The target is a HicA family toxin from a type II toxin-antitoxin system of Piscirickettsia salmonis.

Target sequence: MNNKHKKTLREIYTDPIKVNIVWSDVEKMLIAAGATIEERSGSAIAIFLGDEYLGIHRPHPERTTQRYVVKKVRELLKRNGIHA

Starting nanobody, numbered sequentially along the chain: QVQLVESGGGLVQAGGSLRLSCGASGTTFIFVAMGWYRQASGKQRELVASIRIFGDTEYADSVKGRFTISRDNAKNTVYLQMNSLKPEDTAVYYCKAERYRRGIPIDYWGQGTQVTVSS

This is the structural model for those sequences.
């Protein structure tokens, strides 16, 4: 059991949307859930989970996840049945 | 073409142990949940144990402390360690795996494996 991934999952599902979620923790959680990540140009990445994909930019120089990315990750997780 | 194949069932004396395995083939997905249900003759199928993708578990009260569920996501396999077996654990044990496709839940079931616990 990975308590850090479960904590990150709870944070993604918290309302109001948290502004202090560390992106690397989100990325690791998604990979543990079976996601693959493809690098694109610049800071752009494509995240594939199940039959879904999500295109975003990694935060830089910040470490935290932008609100709109939290919303998109939440929807990706919902469509894959991954709930807090 | 997803197939779930159970193994490890059989006949065992009361107080004994068995380890059930269930492997999934025909898919590259990690299932959001996997678990075991059982159905004794003349009874309804009941949850025995389930395990979610990040390791959260649920057990029927009748098996708590005796059974342990675990999963290996890389192998798409779920295990049930059954200790201190009792005659009332006698049943057909079914593997279940759950995924979602575009927000719609899809359940897969194995064919079942017989567990018989003799006095």
């Amino acid at each position: 059991m990975n308590n850090k991934h479960k904590k990150t999952l709870r944070e993604i599902y918290t309302d109001p949307i948290k502004v202090n979620i560390v992106w690397s923790d989100v990325e690791k959680m998604l990979i543990a859930a079976g996601a693959t990540i493809e690098e694109r140009s610049g800071s752009a990445i494509a995240i594939f989970l199940g039959d879904e994909y999500l295109g975003i930019h990694r935060p830089h120089p910040e470490r935290t996840t932008q609100r709109y990315v939290v919303k998109k990750v939440r929807e990706l997780l919902k469509r894959n049945g991954i709930h807090a | 073409q997803v197939q779930l194949v159970e193994s490890g069932g059989g006949l065992v004396q009361a107080g004994g142990s068995l380890r059930l395995s269930c492997g999934a083939s025909g898919t590259t997905f990690i299932f959001v949940a996997m678990g075991w249900y059982r159905q004794a003759s003349g009874k309804q199928r009941e949850l025995v144990a389930s395990i979610r993708i990040f390791g959260d578990t649920e057990y029927a009260d009748s098996v708590k402390g005796r059974f342990t569920i675990s999963r290996d996501n890389a192998k798409n396999t779920v295990y049930l360690q059954m200790n201190s077996l009792k005659p009332e654990d006698t049943a057909v044990y079914y593997c279940k795996a759950e995924r979602y496709r575009r927000g719609i839940p899809i359940d897969y079931w194995g064919q079942g494996t017989q567990v018989t616990v003799s006095s």

All structures and effects described here come from computational prediction rather than measurement.

Q: Is I30Y + R102F predicted to raise binding?

A: It is, and this mutant becomes the parent sequence. In the nanobody's CDR1, I30 lies against target G34, while the larger tyrosine also covers A33. In CDR3, R102 only grazes target E52 and R79, whereas phenylalanine rests against D51 and E52. Both rings plausibly bury more surface, but the credit cannot be divided between them.

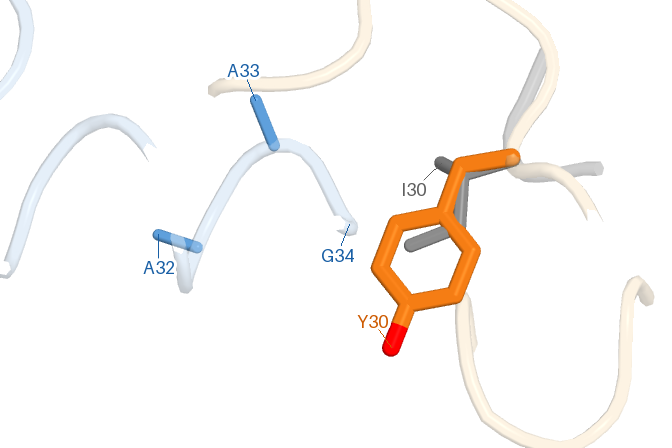
I30Y beside target A32, A33 and G34, with the old side chain gray, the new one orange and target residues blue. Each close-up shows one of several predicted models, with close polar atoms joined by dashes; the discussion ignores those that don't recur across predictions.

Q: How does Y100Q change predicted affinity for the target?

A: It lowers it sharply, so the parent sequence stays. Y100, in CDR3, lies against target N80 and G81, where a helix gives way to a loop. With the flexible, polar glutamine, the nanobody cannot be placed reliably, leaving no new contacts from which to read a cause.

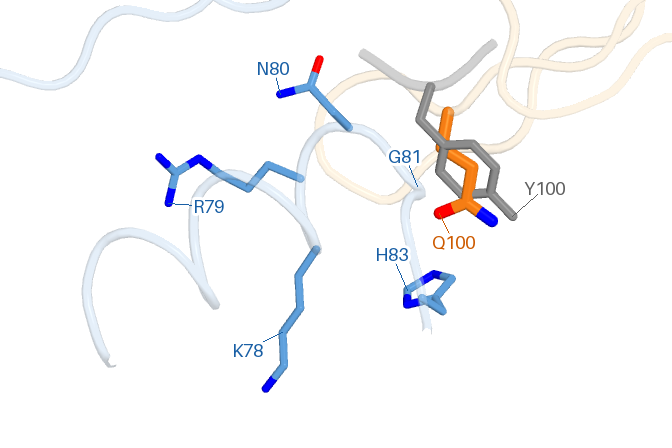
Y100Q laid onto the parent's pose, near target R79, N80 and G81.

Q: What is the computed binding outcome of F54D + R101N?

A: Severely impaired binding, and neither substitution is kept. F54, in CDR2, sits against a helical patch of target H5, K6, L9, M29, A32 and A33. R101, in CDR3, forms a salt bridge with target D51. The mutant has no dependable docked arrangement. Putting a charge on a largely nonpolar patch and removing an ion pair could each be costly.

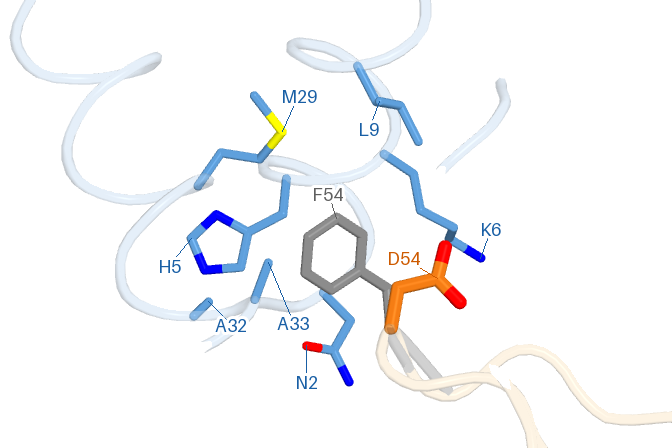
F54D laid onto the parent's pose, with target H5, K6, L9, M29, A32 and A33.

Q: Does V32P raise modelled binding?

A: It does, and the substitution joins the parent sequence. V32, in CDR1, contacts target G81. Proline keeps that contact and adds neighbouring I82. Its nonpolar ring probably suits the isoleucine, and its restricted backbone may also help hold CDR1 in shape.

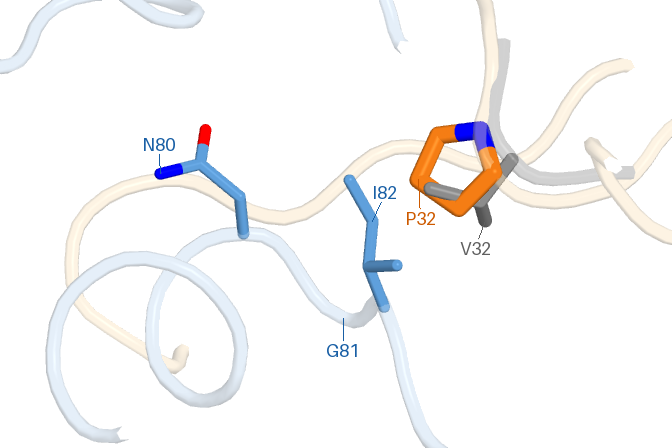
V32P beside target N80, G81 and I82.

Q: What does D56L do to computed affinity?

A: It lowers it greatly and is dropped. D56, in CDR2, makes a salt bridge with K6 on the target's first helix. Leucine is similar in shape but uncharged, and only brushes the lysine. The loss of charge pairing is the likely cause.

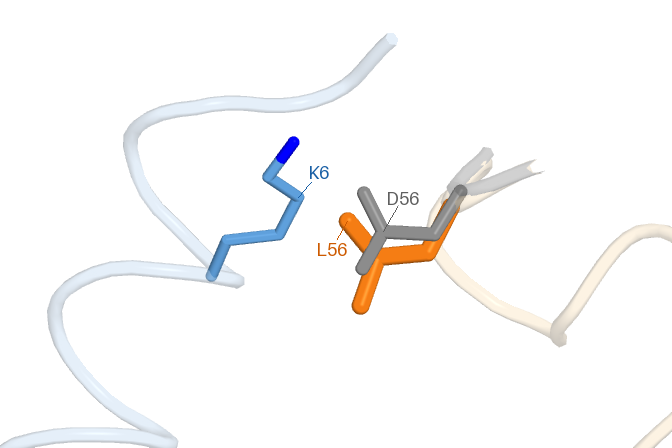
D56L beside target K6.

Q: How does I53V + F54S fare in predicted binding?

A: Binding is badly impaired in the model, and the parent sequence stands. In CDR2, valine retains I53's contact with target A33 and adds I82. Serine gives up F54's broad contact with the helical patch, merely skimming target M1, K6 and L9. The nanobody shifts, its Y30 leaving target A32 and its R101 no longer lying against target D51. The missing ring is the likelier culprit, although the valine is not tested alone.

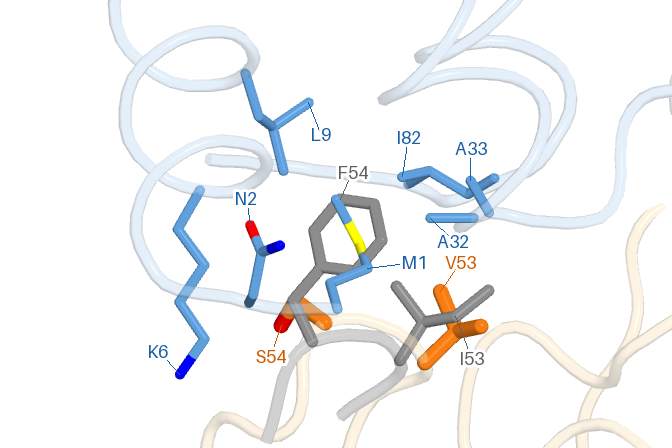
I53V + F54S near target M1, K6, L9, A33 and I82.

Q: Is Y30A + F102Y expected to raise binding?

A: It isn't; predicted binding falls a long way, and both substitutions are discarded. In the parent sequence, Y30 spans target A32, A33 and G34, while alanine hardly reaches A33. F102 now lies against target E52 and R79. Its tyrosine replacement lies against D51 and E52 and hydrogen bonds to the D51 backbone, but nanobody R101 loses its close fit to D51. Either the uncovered surface by CDR1 or the rearrangement in CDR3 could outweigh the new bond.

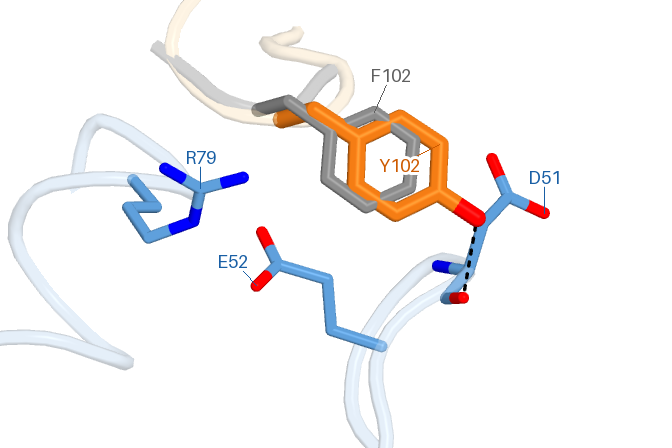
F102Y beside target D51, E52 and R79.

Q: How does R99S change modelled affinity?

A: It lowers it steeply and is not retained. R99, in CDR3, forms a salt bridge with D51 in a target loop. Serine is short and neutral, and makes no lasting contact with the target. Although nanobody R101 pairs with the same aspartate in the parent sequence, it apparently cannot cover for R99.

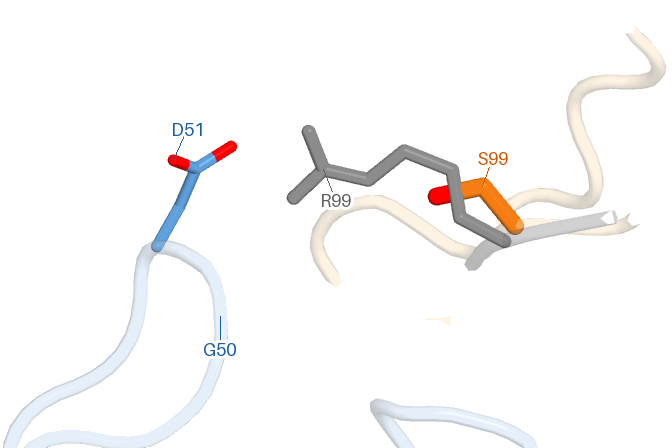
R99S near target G50 and D51.

Q: What is the predicted binding outcome of R52E?

A: Strongly impaired binding, leaving the parent sequence unchanged. Nanobody R52, in CDR2, hydrogen bonds to the backbone of H83 and A84 at the end of the target chain. With glutamate, the modelled placement becomes unreliable. Arginine donates hydrogen bonds to backbone oxygens, which a negatively charged glutamate cannot do, and that may explain the loss.

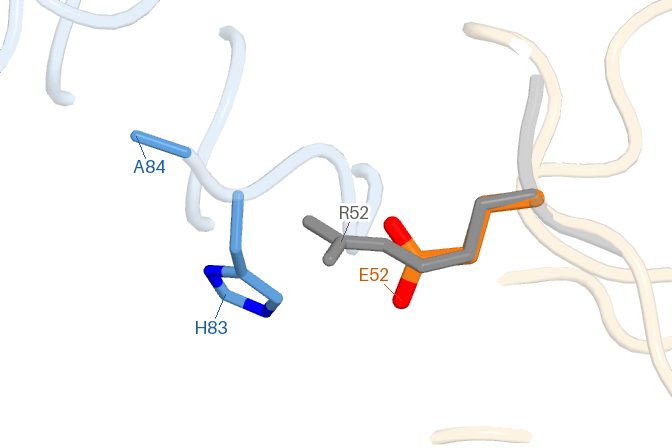
R52E laid onto the parent's pose, near target H83 and A84.

Q: Does R52N raise computed binding?

A: It doesn't; it lowers it greatly and is set aside. Asparagine keeps no steady hold on the target, so the bonds to H83 and A84 disappear. Nearby, nanobody F54 trades target H5, M29 and A32 for M1, I82 and a backbone hydrogen bond to K6. Since this neutral hydrogen-bond donor also fares poorly, arginine's reach or positive charge seems to matter.

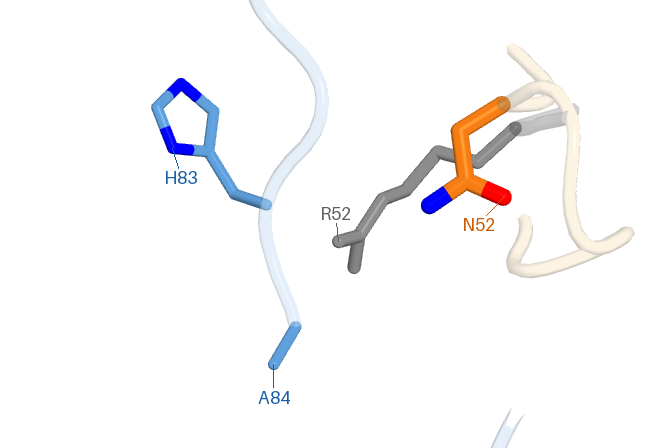
R52N near target H83 and A84.

Q: How does F54N + F102H change predicted affinity?

A: It lowers it heavily, and neither substitution is carried forward. N54 replaces the ring's contact with the helical patch by hydrogen bonds involving target K6 and the H83 backbone. H102 exchanges phenylalanine's contact with target E52 and R79 for hydrogen bonds to E52. Meanwhile nanobody P32 leaves target G81, and the salt bridge from nanobody D56 to target K6 breaks. The new polar bonds appear to be poor compensation for what is lost.

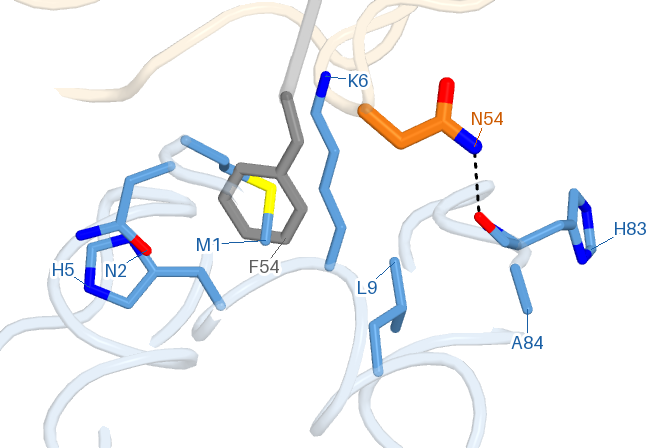
F54N with target H5, K6, L9 and H83.

Q: What is the modelled binding outcome of Y100S?

A: Improved binding, and this mutant becomes the parent sequence. Serine keeps the contact with target N80 but gives up G81, and nanobody F54 gains a backbone hydrogen bond to target N2. The tyrosine ring is therefore dispensable. A small residue may let the nanobody settle differently, but the contacts do not explain why serine outperforms tyrosine while glutamine does so much worse.

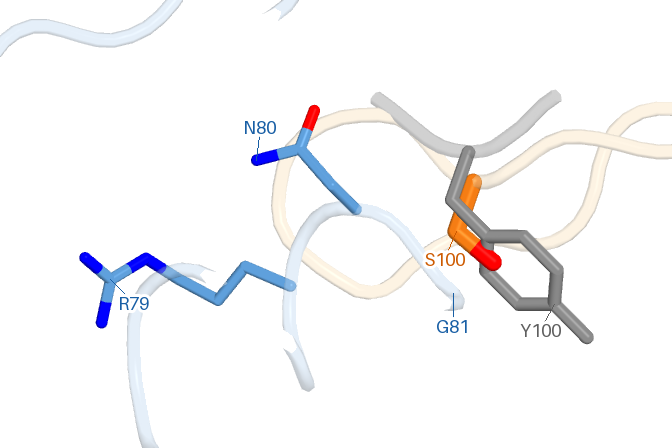
Y100S beside target R79, N80 and G81.

Q: Is F29M + S100P predicted to raise binding?

A: It isn't; it lowers it drastically, so the parent sequence is kept. Nanobody F29, in CDR1, rests on target G50, and S100 on target N80. The mutant yields no trustworthy complex. Methionine may cover the glycine less well than a flat ring, or proline may distort CDR3 between the arginines that pair with target D51.

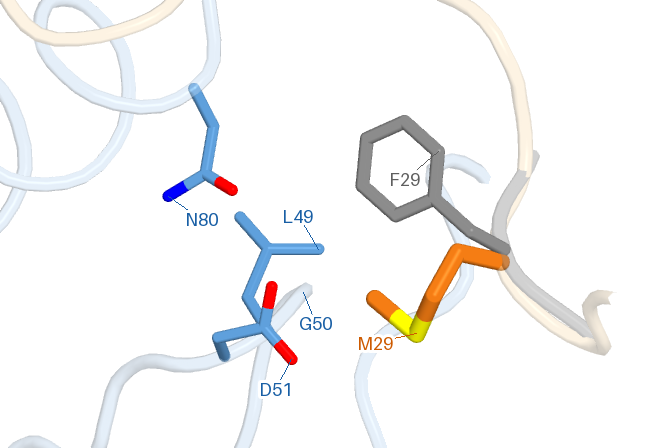
F29M laid onto the parent's pose, near target L49, G50 and D51.

Q: What does F54M do to expected affinity?

A: It lowers it greatly and is rejected. Methionine contacts target K6, L9 and A84 and makes a backbone hydrogen bond to K6, but loses H5, M29, A32, A33 and the bond to N2. Nanobody Y30 also leaves target A32, and D56 loses its salt bridge. Being nonpolar is apparently not enough here: the broad, rigid ring may seat the surrounding residues as well as itself.

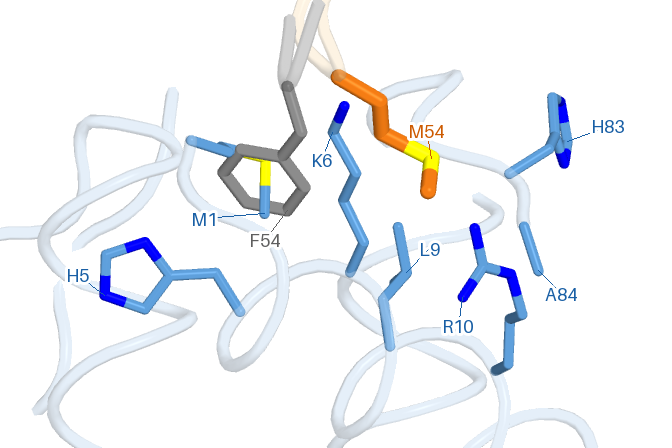
F54M with target H5, K6, L9 and A84.

Q: How does R52F + G103Q fare in computed binding?

A: The prediction is severely impaired binding, and both substitutions are dropped. The parent's R52 bonds to the backbone of target H83 and A84, and G103, in CDR3, makes a backbone-to-backbone hydrogen bond with target R79. The mutant's position on the target is uncertain. Phenylalanine cannot supply arginine's hydrogen bonds, and given the other results at position 52 this could suffice, so the effect of G103Q remains unknown.

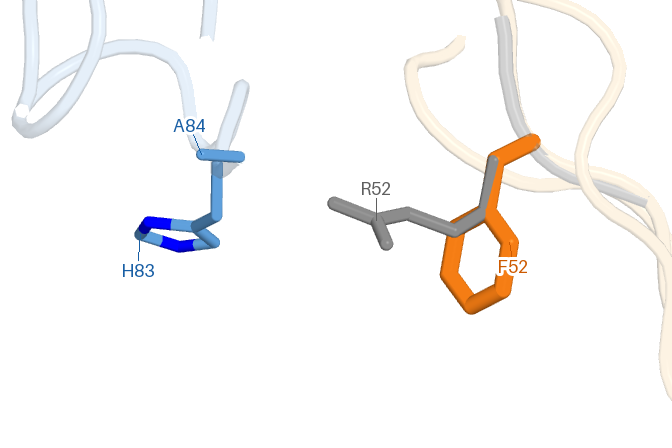
R52F laid onto the parent's pose, near target H83 and A84.

Q: Does D56I raise predicted binding?

A: It doesn't; it lowers it, and D56 stays. Isoleucine lies against target K6 but cannot form the salt bridge, and nanobody F54 loses its backbone bond to target N2. The drop is milder than with leucine, perhaps because some contact with the lysine survives, though the two are compared with different parent sequences.

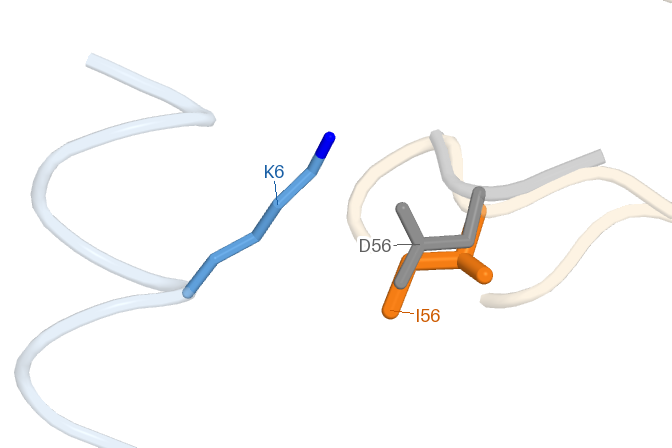
D56I beside target K6.

Q: How does D56A + R99F change computed affinity?

A: It lowers it sharply, and the parent sequence stands. The substitutions remove the charges that pair with target K6 and D51 respectively, and no convincing bound arrangement emerges. Their shares cannot be separated, but the result agrees with the losses seen when either position alone is made neutral.

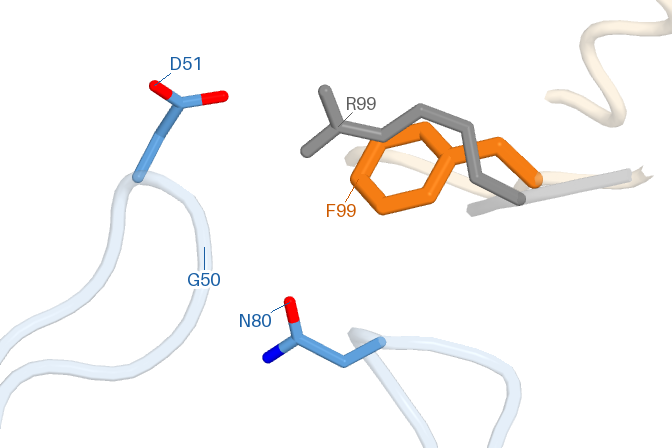
R99F laid onto the parent's pose, near target G50, D51 and N80.

Q: What is the expected binding outcome of P32Q + F54L?

A: Greatly impaired binding in the model, so neither substitution is kept. Nanobody P32 fits against target G81 and I82, and F54 against the helical patch. The mutant cannot be positioned with any certainty. Glutamine is more polar and flexible than proline, and leucine is smaller than phenylalanine, so either contact could suffer.

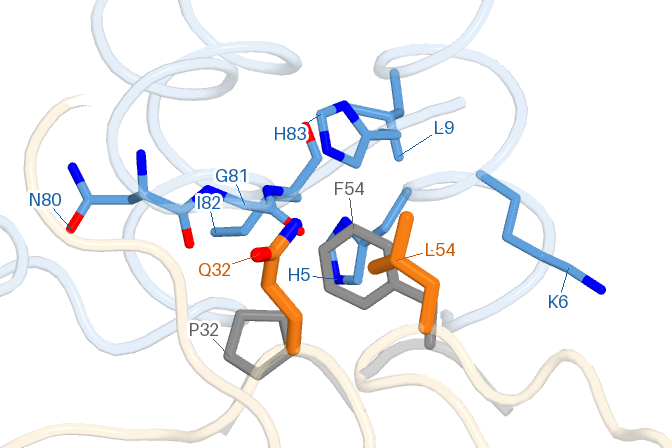
P32Q + F54L laid onto the parent's pose, with target H5, K6, L9, G81 and I82.

Q: Does F54L alone raise modelled binding?

A: It doesn't; it lowers it greatly and is not adopted. Leucine still contacts target H5, L9, M29, A32 and A33, but loses K6 and the backbone bond to N2. Nanobody Y30 also comes away from target A32 and A33. Reaching much of the same patch seems insufficient without the ring's shape, and this substitution could by itself account for a large loss in P32Q + F54L.

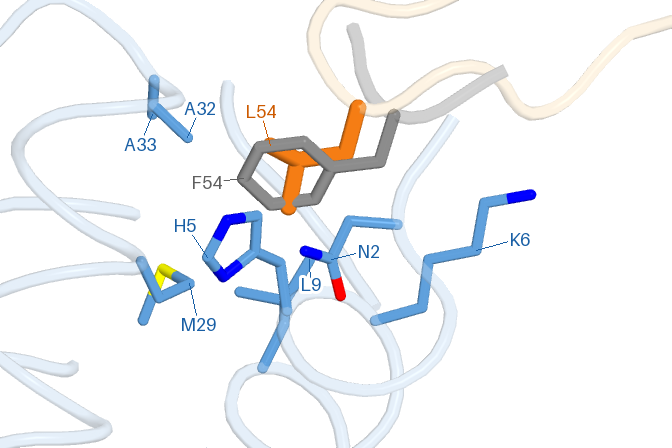
F54L with target N2, H5, K6, L9, M29, A32 and A33.

Q: Which design comes out best overall?

A: The nanobody carrying I30Y + V32P + Y100S + R102F. Its interface is modelled with confidence, and its predicted binding is far better than that of the starting design.

Final sequence: QVQLVESGGGLVQAGGSLRLSCGASGTTFYFPAMGWYRQASGKQRELVASIRIFGDTEYADSVKGRFTISRDNAKNTVYLQMNSLKPEDTAVYYCKAERSRFGIPIDYWGQGTQVTVSS

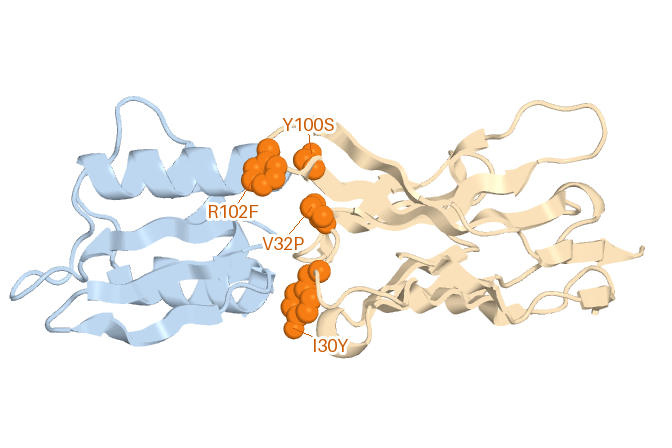
The whole final complex, with the target pale blue, the nanobody pale orange and the side chains that differ from the start as orange spheres.

Q: What does this target want from a binder?

A: The predictions favor phenylalanine at nanobody position 54, against the helical patch around target L9, M29 and A33. Methionine and leucine are poor replacements, and every mutant with a polar residue there also fares badly.

They also favor specific charged partners: R52 for the backbone of target H83 and A84, D56 for target K6, and R99 for target D51. Nanobody R101 pairs with D51 too, and G103 bonds to the backbone of target R79, though neither is tested alone.

Around these anchors, the models prefer proline at nanobody position 32 against target G81 and I82, and serine at 100 beside target N80. The aromatic pair Y30 and F102 is favored together, covering target A32 to G34 and D51 to E52 respectively. Nanobody F29 and I53 add nonpolar contacts whose individual value is unresolved.

The predictions argue against removing the ring at 54, neutralising the charges at 52, 56 or 99, and placing glutamine at 100. New hydrogen bonds do not rescue the mutants that give up established contacts to make them.